Side-chain swaps in a minibinder against L-rhamnose mutarotase

A tryptophan in a largely hydrophobic pocket marked the binding site on the target, L-rhamnose mutarotase from Eubacteriales. All structures and effects reported here came from computational prediction, and none was measured.

Target sequence: MEKRVWTGKILPGKLEEYIRTHQQIWPEMTEALNTQGIHNYTIWNNNDTVIGYYECESLQYADKVKQESEICKRWAELMGGIMVLDAEPETNEIKSYQQIFGHK

Starting binder, 88 residues: GKSLEELEAEARAIASQLSPDDARLLRQMADRAVFRTRIFGEDSGEVREEAKEYLGRVLSPESIDRFIDLKRELAELEGEPHFFQFPV

Predicted structure:
């Protein structure tokens, strides 16, 4: 079981669009999440801050499937006009978070 | 043309004028524009205008367009488009 936390900020004026696009998620994106093996995915918002959490068996496999998916590329282009994903400045890789606590 | 290193240096010079948050937004808008043209075969004009709307307070329209053009040239030289992957 592998886990990912990501964070980002919603662009000014885009909060309602961000919420709507997720509440009306493309059926093809649901299929893409399933193909990636992603489950227990939640996204949380306060003000302009968004935090996501999901689980899968392999982050490497999930990322590979996402990179090869045309629907995921369309989604990334859509999200790029709505929010800014926290990432490392030089590599543009998603900012990673270390788990420091867990309770069953 | 310019080398990969010269194009990267010019792009960094433009981005270095910005706060970290503004530089990140500029890079994201550039990635979107490149994706529209190279992956989807679409016009990037709407993305360029959006970038100017959000970043025009800190960069000239010409600098924004130049940055996006540099990113497109870099993608062509590397042979593969670079695009960060958004989670859902």
């Amino acid at each position: 079981m592998e886990k990912r936390v990501w964070t980002g900020k919603i662009l000014p004026g885009k909060l309602e669009e961000y919420i709507r696009t997720h509440q009306q998620i493309w059926p093809e994106m649901t299929e893409a999440l399933n193909t990636q093996g992603i489950h227990n995915y939640t996204i949380w918002n306060n003000n302009d801050t968004v935090i996501g959490y999901y689980e899968c068996e392999s982050l490497q496999y999930a990322d590979k499937v996402k990179q090869e998916s045309e629907i995921c590329k369309r989604w990334a282009e859509l999200m790029g006009g709505i929010m800014v994903l926290d990432a490392e400045p030089e590599t543009n890789e998603i900012k990673s978070y270390q788990q420091i606590f867990g309770h069953k | 043309g310019k080398s990969l290193e010269e194009l990267e240096a010019e792009a960094r010079a433009i981005a270095s004028q910005l706060s970290p948050d503004d530089a990140r937004l500029l890079r994201q808008m550039a990635d979107r524009a490149v994706f529209r043209t190279r992956i989807f075969g679409e016009d990037s004009g709407e993305v360029r205008e959006e970038a100017k709307e959000y970043l025009g307070r800190v960069l000239s329209p010409e600098s924004i367009d130049r940055f996006i053009d540099l990113k497109r040239e870099l993608a062509e030289l590397e042979g593969e488009p670079h695009f960060f992957q958004f989670p859902v």

In the starting model, the binder's C-terminal loop ended with V88 against that tryptophan, target W75. The binder's second helix lay across target K73, E77, G80 and V84. Each mutant was built on the current lead, initially the starting design, and compared with it. All swaps were in the binder.

1. With M29→R, F83→H and V88→Q, predicted binding fell sharply. No reliable complex was modelled. Binder V88 had rested against target M29, L33, Y41 and W75, so a polar glutamine may have suited that pocket poorly, although the other swaps could have contributed.

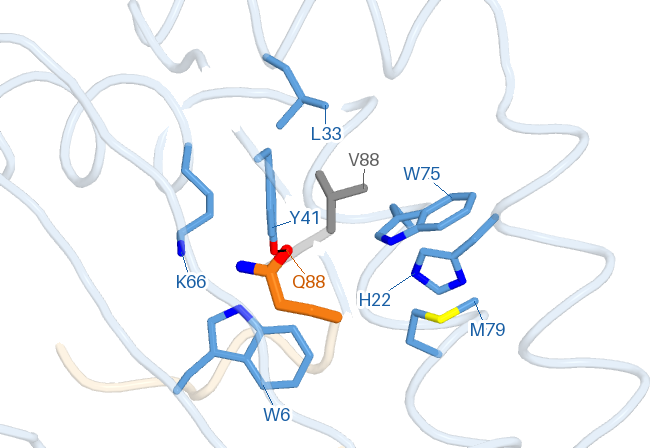
V88→Q near target H22, Y41 and W75, with the old side chain gray, the new one orange and target residues blue, as in all close-ups. Dashes in these pictures mark polar contacts in a single prediction; the description keeps to bonds found in a majority of the models.

2. Introducing R32→A, F40→Y and V88→R greatly loosened predicted binding. The binder could not be placed with confidence. Alanine could not keep R32's salt bridge to target E77, and arginine put a charge where valine had met hydrophobic side chains. Either might explain the loss.

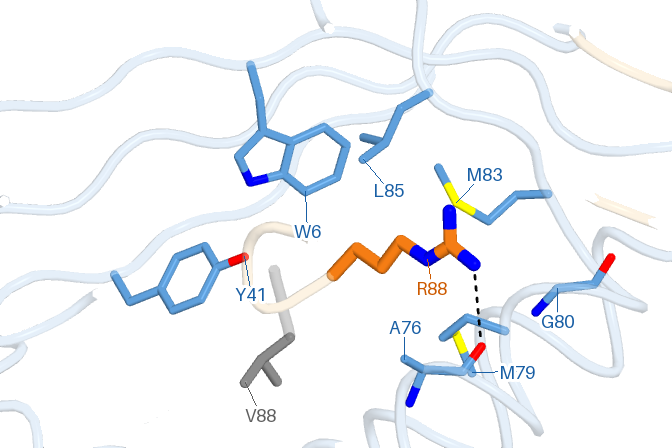
V88→R with target W6, Y41, M79 and L85.

3. For E42→D, the predicted consequence was a loss of binding. Binder E42 had formed a salt bridge with target R74, whereas aspartate, one methylene shorter, made no stable contact. Nearby binder F40 also lost its packing against target K73, R74 and E77. Reach therefore appeared to matter as well as charge.

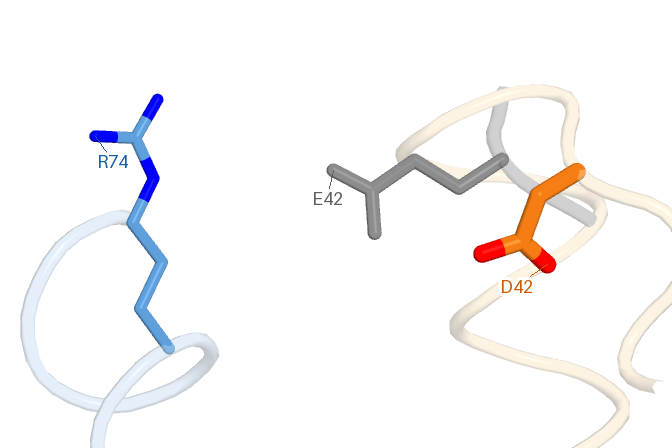
E42→D beside target R74.

4. M29→L with E42→S was predicted to impair binding severely. No dependable binding mode emerged. Binder M29 had only grazed target L11 and G80, making the short, uncharged serine, which could not form the salt bridge to target R74, the likelier cause.

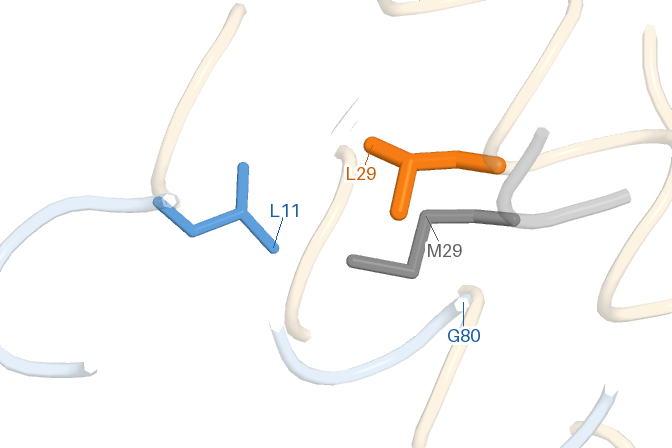
M29→L near target L11 and G80.

5. With E76→R and F86→I, predicted binding rose. Isoleucine kept the phenylalanine's contacts with target A76, M79, M83 and L85 but not G80, and binder Q28 gained a hydrogen bond to the backbone of target L85. Binder position 76 had no lasting contact in either form. The smaller hydrophobe may have fitted better, but its effect was not isolated. This mutant became the current lead.

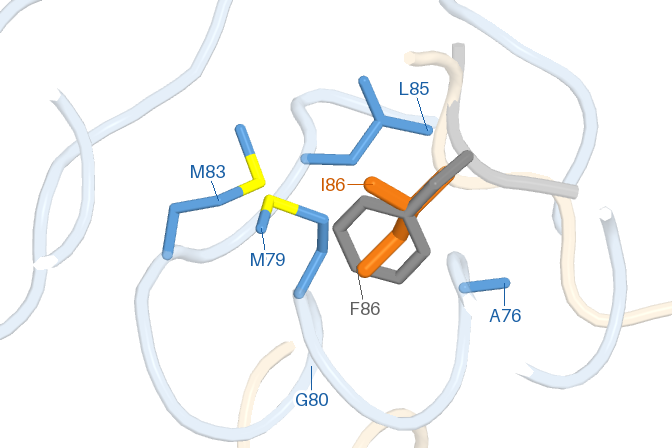
F86→I among target A76, M79, M83 and L85.

6. Introducing F35→L tightened predicted binding. Leucine lay against target K73 and E77, as phenylalanine had, so an aromatic ring appeared unnecessary for covering their aliphatic stems. The contacts did not explain the gain, since the only change was a lost hydrogen bond between the binder Q85 backbone and target K66. The swap was carried forward.

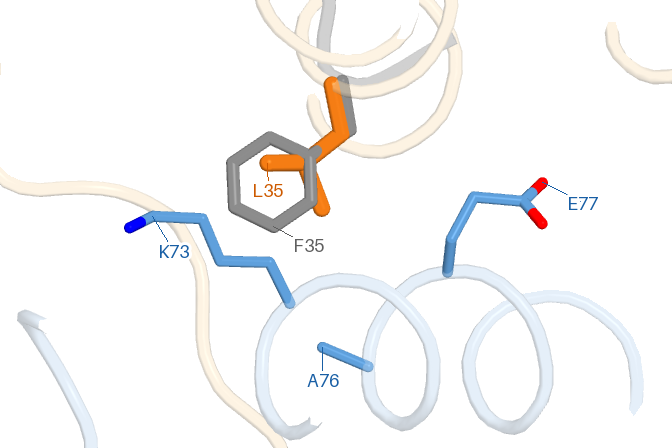
F35→L with target K73, A76 and E77.

7. For Q28→R, R36→K and P87→E, the predicted consequence was a large loss. At binder position 28, arginine kept the hydrogen bond to the target M83 backbone but lost those to G80 and L85. K36 lacked the arginine's salt bridge to target E77. E87 formed salt bridges with target R4 and K66, which apparently did not compensate.

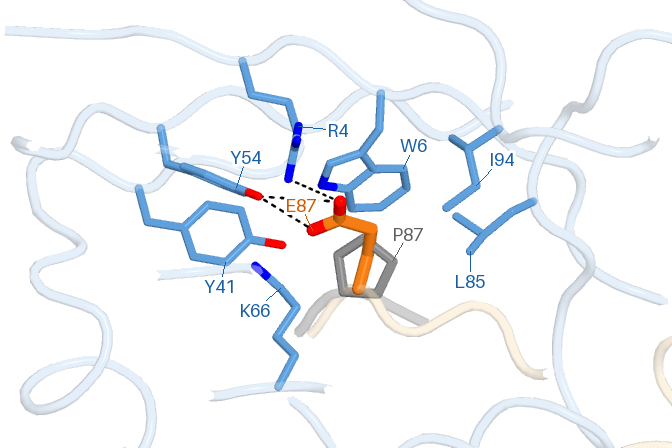
P87→E with target R4, W6, Y54 and K66.

8. Q28→P was predicted to impair binding severely. The model gave no convincing complex. Proline lacked the side-chain amide that had bonded to the backbone of target G80, M83 and L85, and it may also have distorted the binder's second helix.

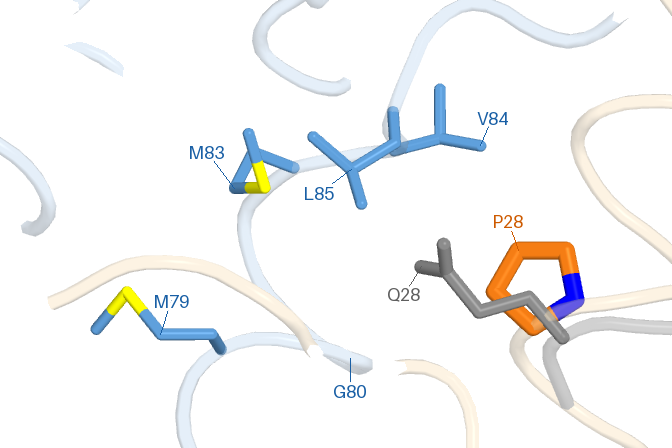
Q28→P near target G80, M83, V84 and L85.

9. With L25→N, R32→L, F40→Y and Y54→K, predicted binding fell sharply. The binder's position was left uncertain. Binder L25 and Y54 had both covered target L11, and R32 had paired with target E77. Hydrophobic packing and a salt bridge were thus put at risk together, and no single swap could be blamed.

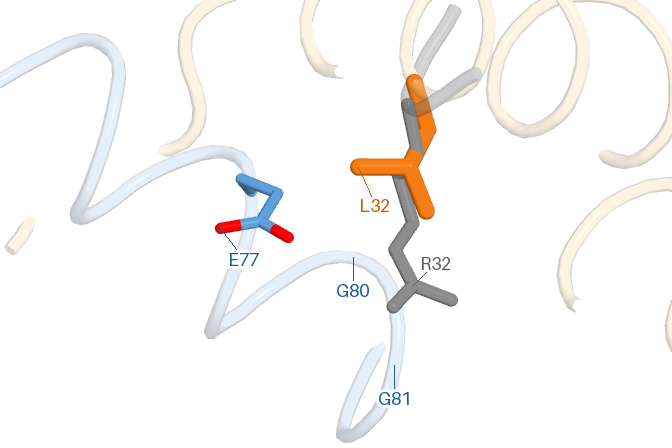
R32→L near target E77, G80 and G81.

10. Introducing Q28→Y and E42→Q greatly loosened predicted binding. No trustworthy arrangement was found. Tyrosine probably could not reproduce Q28's hydrogen bonds to the target backbone, while glutamine kept E42's length but lacked the charge for pairing with target R74.

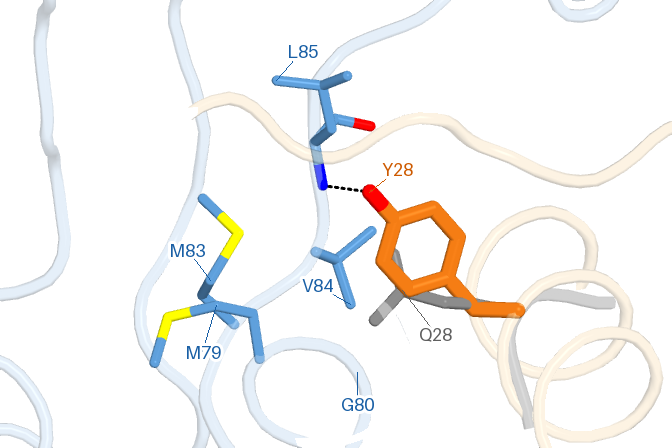
Q28→Y near target G80, M83, V84 and L85.

11. For R27→M, R36→N and P87→F, the predicted consequence was a loss. Binder F87 moved into the pocket of target M29, L33, Y41 and W75 that V88 had occupied, suggesting a shifted tail. N36 made a hydrogen bond to target E77 in place of a salt bridge, and binder Q28 lost its hold on target G80. Binder position 27 remained peripheral.

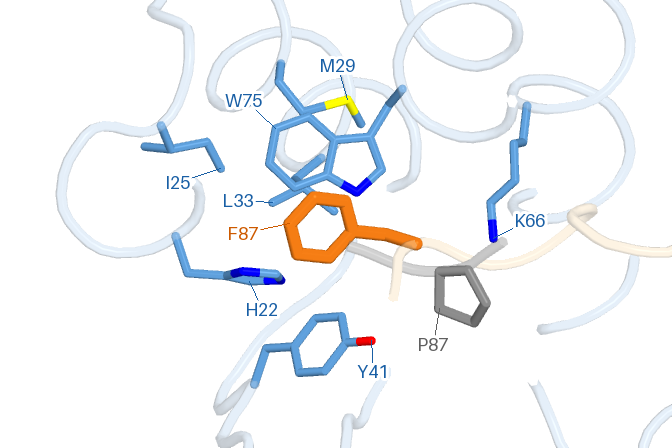
P87→F among target H22, M29, L33, Y41 and W75.

12. R32→E was predicted to impair binding severely. No reliable complex was obtained. The arginine had bonded to both the side chain and backbone of target E77 and lain against G80 and G81. Glutamate would lose that pairing and probably repel E77, consistent with the losses in the mutants carrying alanine or leucine here.

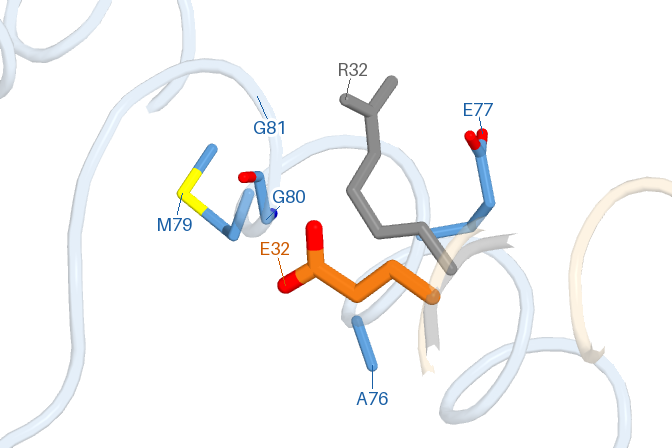
R32→E laid onto the earlier design's pose, with target E77, G80 and G81.

13. With R27→V and F83→D, predicted binding fell sharply. Binder F83 had rested on target K73, whereas aspartate found no stable partner, and position 27 again only brushed the target. Packing was also lost between binder Q28 and target G80, and between binder P87 and target I94. Removing the ring may have unsettled the tail, though these changes seemed modest for so large a drop.

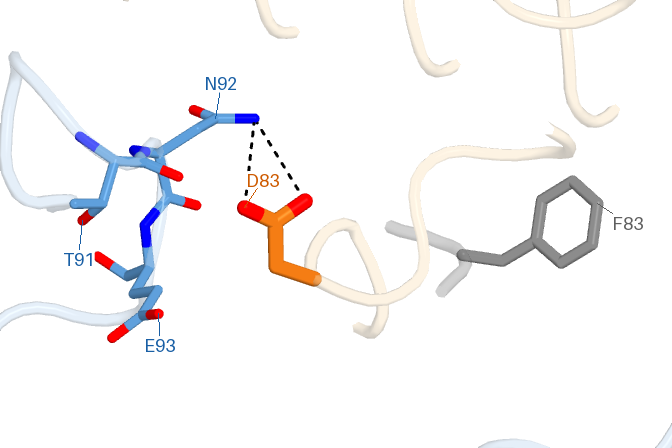
F83→D, with the old binder laid onto the new pose, near target T91, N92 and E93.

14. Introducing D31→Y, L74→V and Q85→N tightened predicted binding. Binder Q85 had leaned on target K66, while N85 hydrogen-bonded through its backbone to K66 and Q67 and packed against Q67 and A76. Binder E80 gained a salt bridge to target K73. Y31 gave up the aspartate's hydrogen bond to target N92, and V74 stayed off the interface. A better-seated tail was a plausible explanation, and all three swaps entered the current lead.

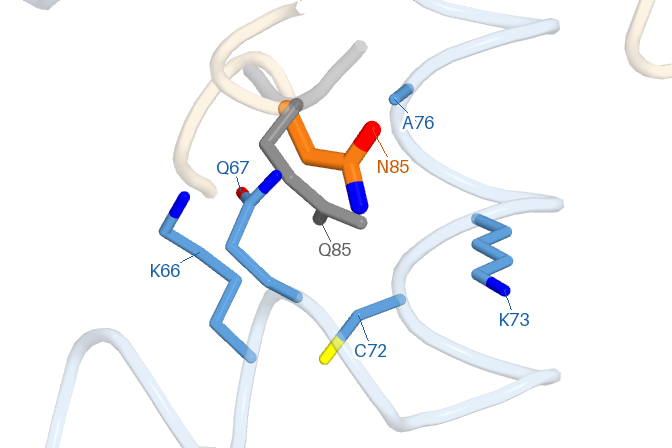
Q85→N with target K66, Q67 and A76.

15. For K71→Q, the predicted consequence was a loss. Neither residue made a stable contact with the target, so any effect was presumably indirect. Binder F83 lost a hydrogen bond to target Q67 and binder F84 left target D63 and K66, although binder V88 gained contacts. The current lead was retained.

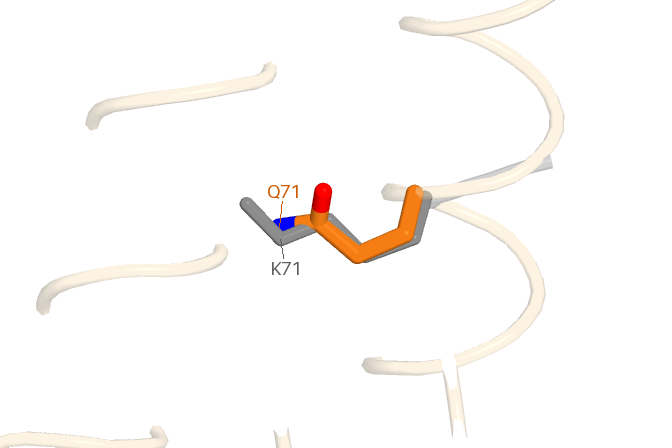
K71→Q, with no target residue close enough to be drawn.

16. L4→V, R24→L, R38→V and H82→K were together predicted to improve binding. Binder L24 kept the arginine's contact with target V84 and added A87, a hydrophobic patch suited to leucine. K82 bonded to the target E90 backbone and lay against T91, replacing the histidine's backbone bond to N92. Binder F84 gained target L85 and A87, while V4 and V38 made no lasting contact. All four swaps were kept, with their individual contributions unresolved.

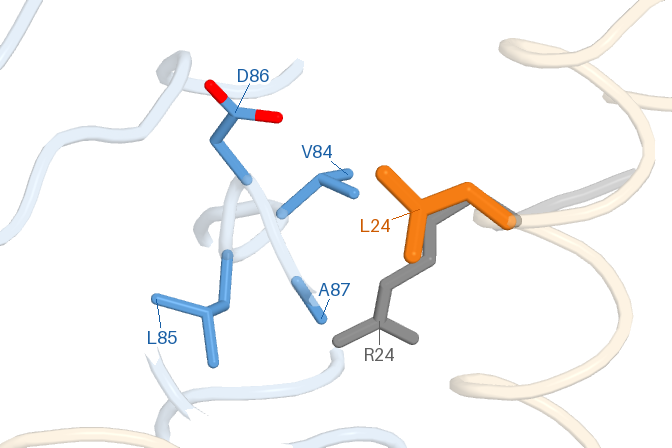
R24→L with target V84, L85, D86 and A87.

Mutant 16 was the best design overall, with a confidently modelled interface and far stronger predicted binding than the start. It combined the swaps of mutants 5, 6, 14 and 16.

Final binder: GKSVEELEAEARAIASQLSPDDALLLRQMAYRAVLRTVIFGEDSGEVREEAKEYLGRVLSPESIDRFIDLKREVARLEGEPKFFNIPV

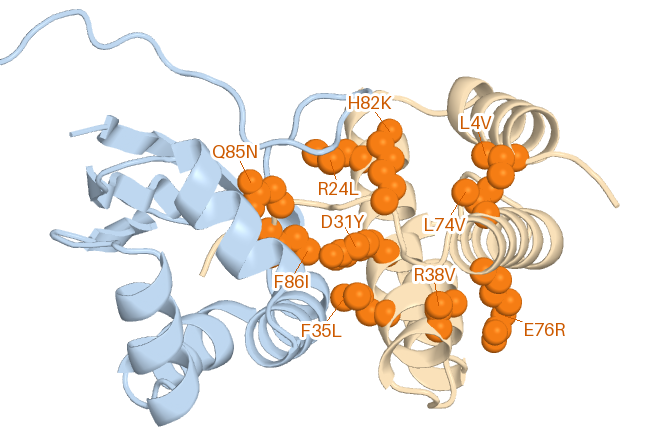
The final complex, with the target pale blue, the binder pale orange and side chains that differ from the start as orange spheres.

Overall, the predictions favored a binder with long, charged side chains facing the target's helix: arginine at 32 and probably 36 for target E77, and glutamate at 42 for target R74. They also favored glutamine at 28, bonded to the backbone of target G80, M83 and L85. Leucine was preferred to phenylalanine at binder position 35, over target K73 and E77.

With less certainty, because these swaps came in groups, the predictions favored hydrophobic binder residues L24 against target V84 and A87, F40 over K73, R74 and E77, I86 against A76, and V88 in the W75 pocket. The best design's tail also carried K82, F83, N85 and P87, with N85 hydrogen-bonded to target D63, K66 and E93. The clearest changes to avoid were charge reversal at 32, a shorter acid at 42, proline at 28 and, despite its distance from the target, glutamine at 71. Polar or charged replacements at 83 and 88 appeared only in mutants with much weaker predicted binding.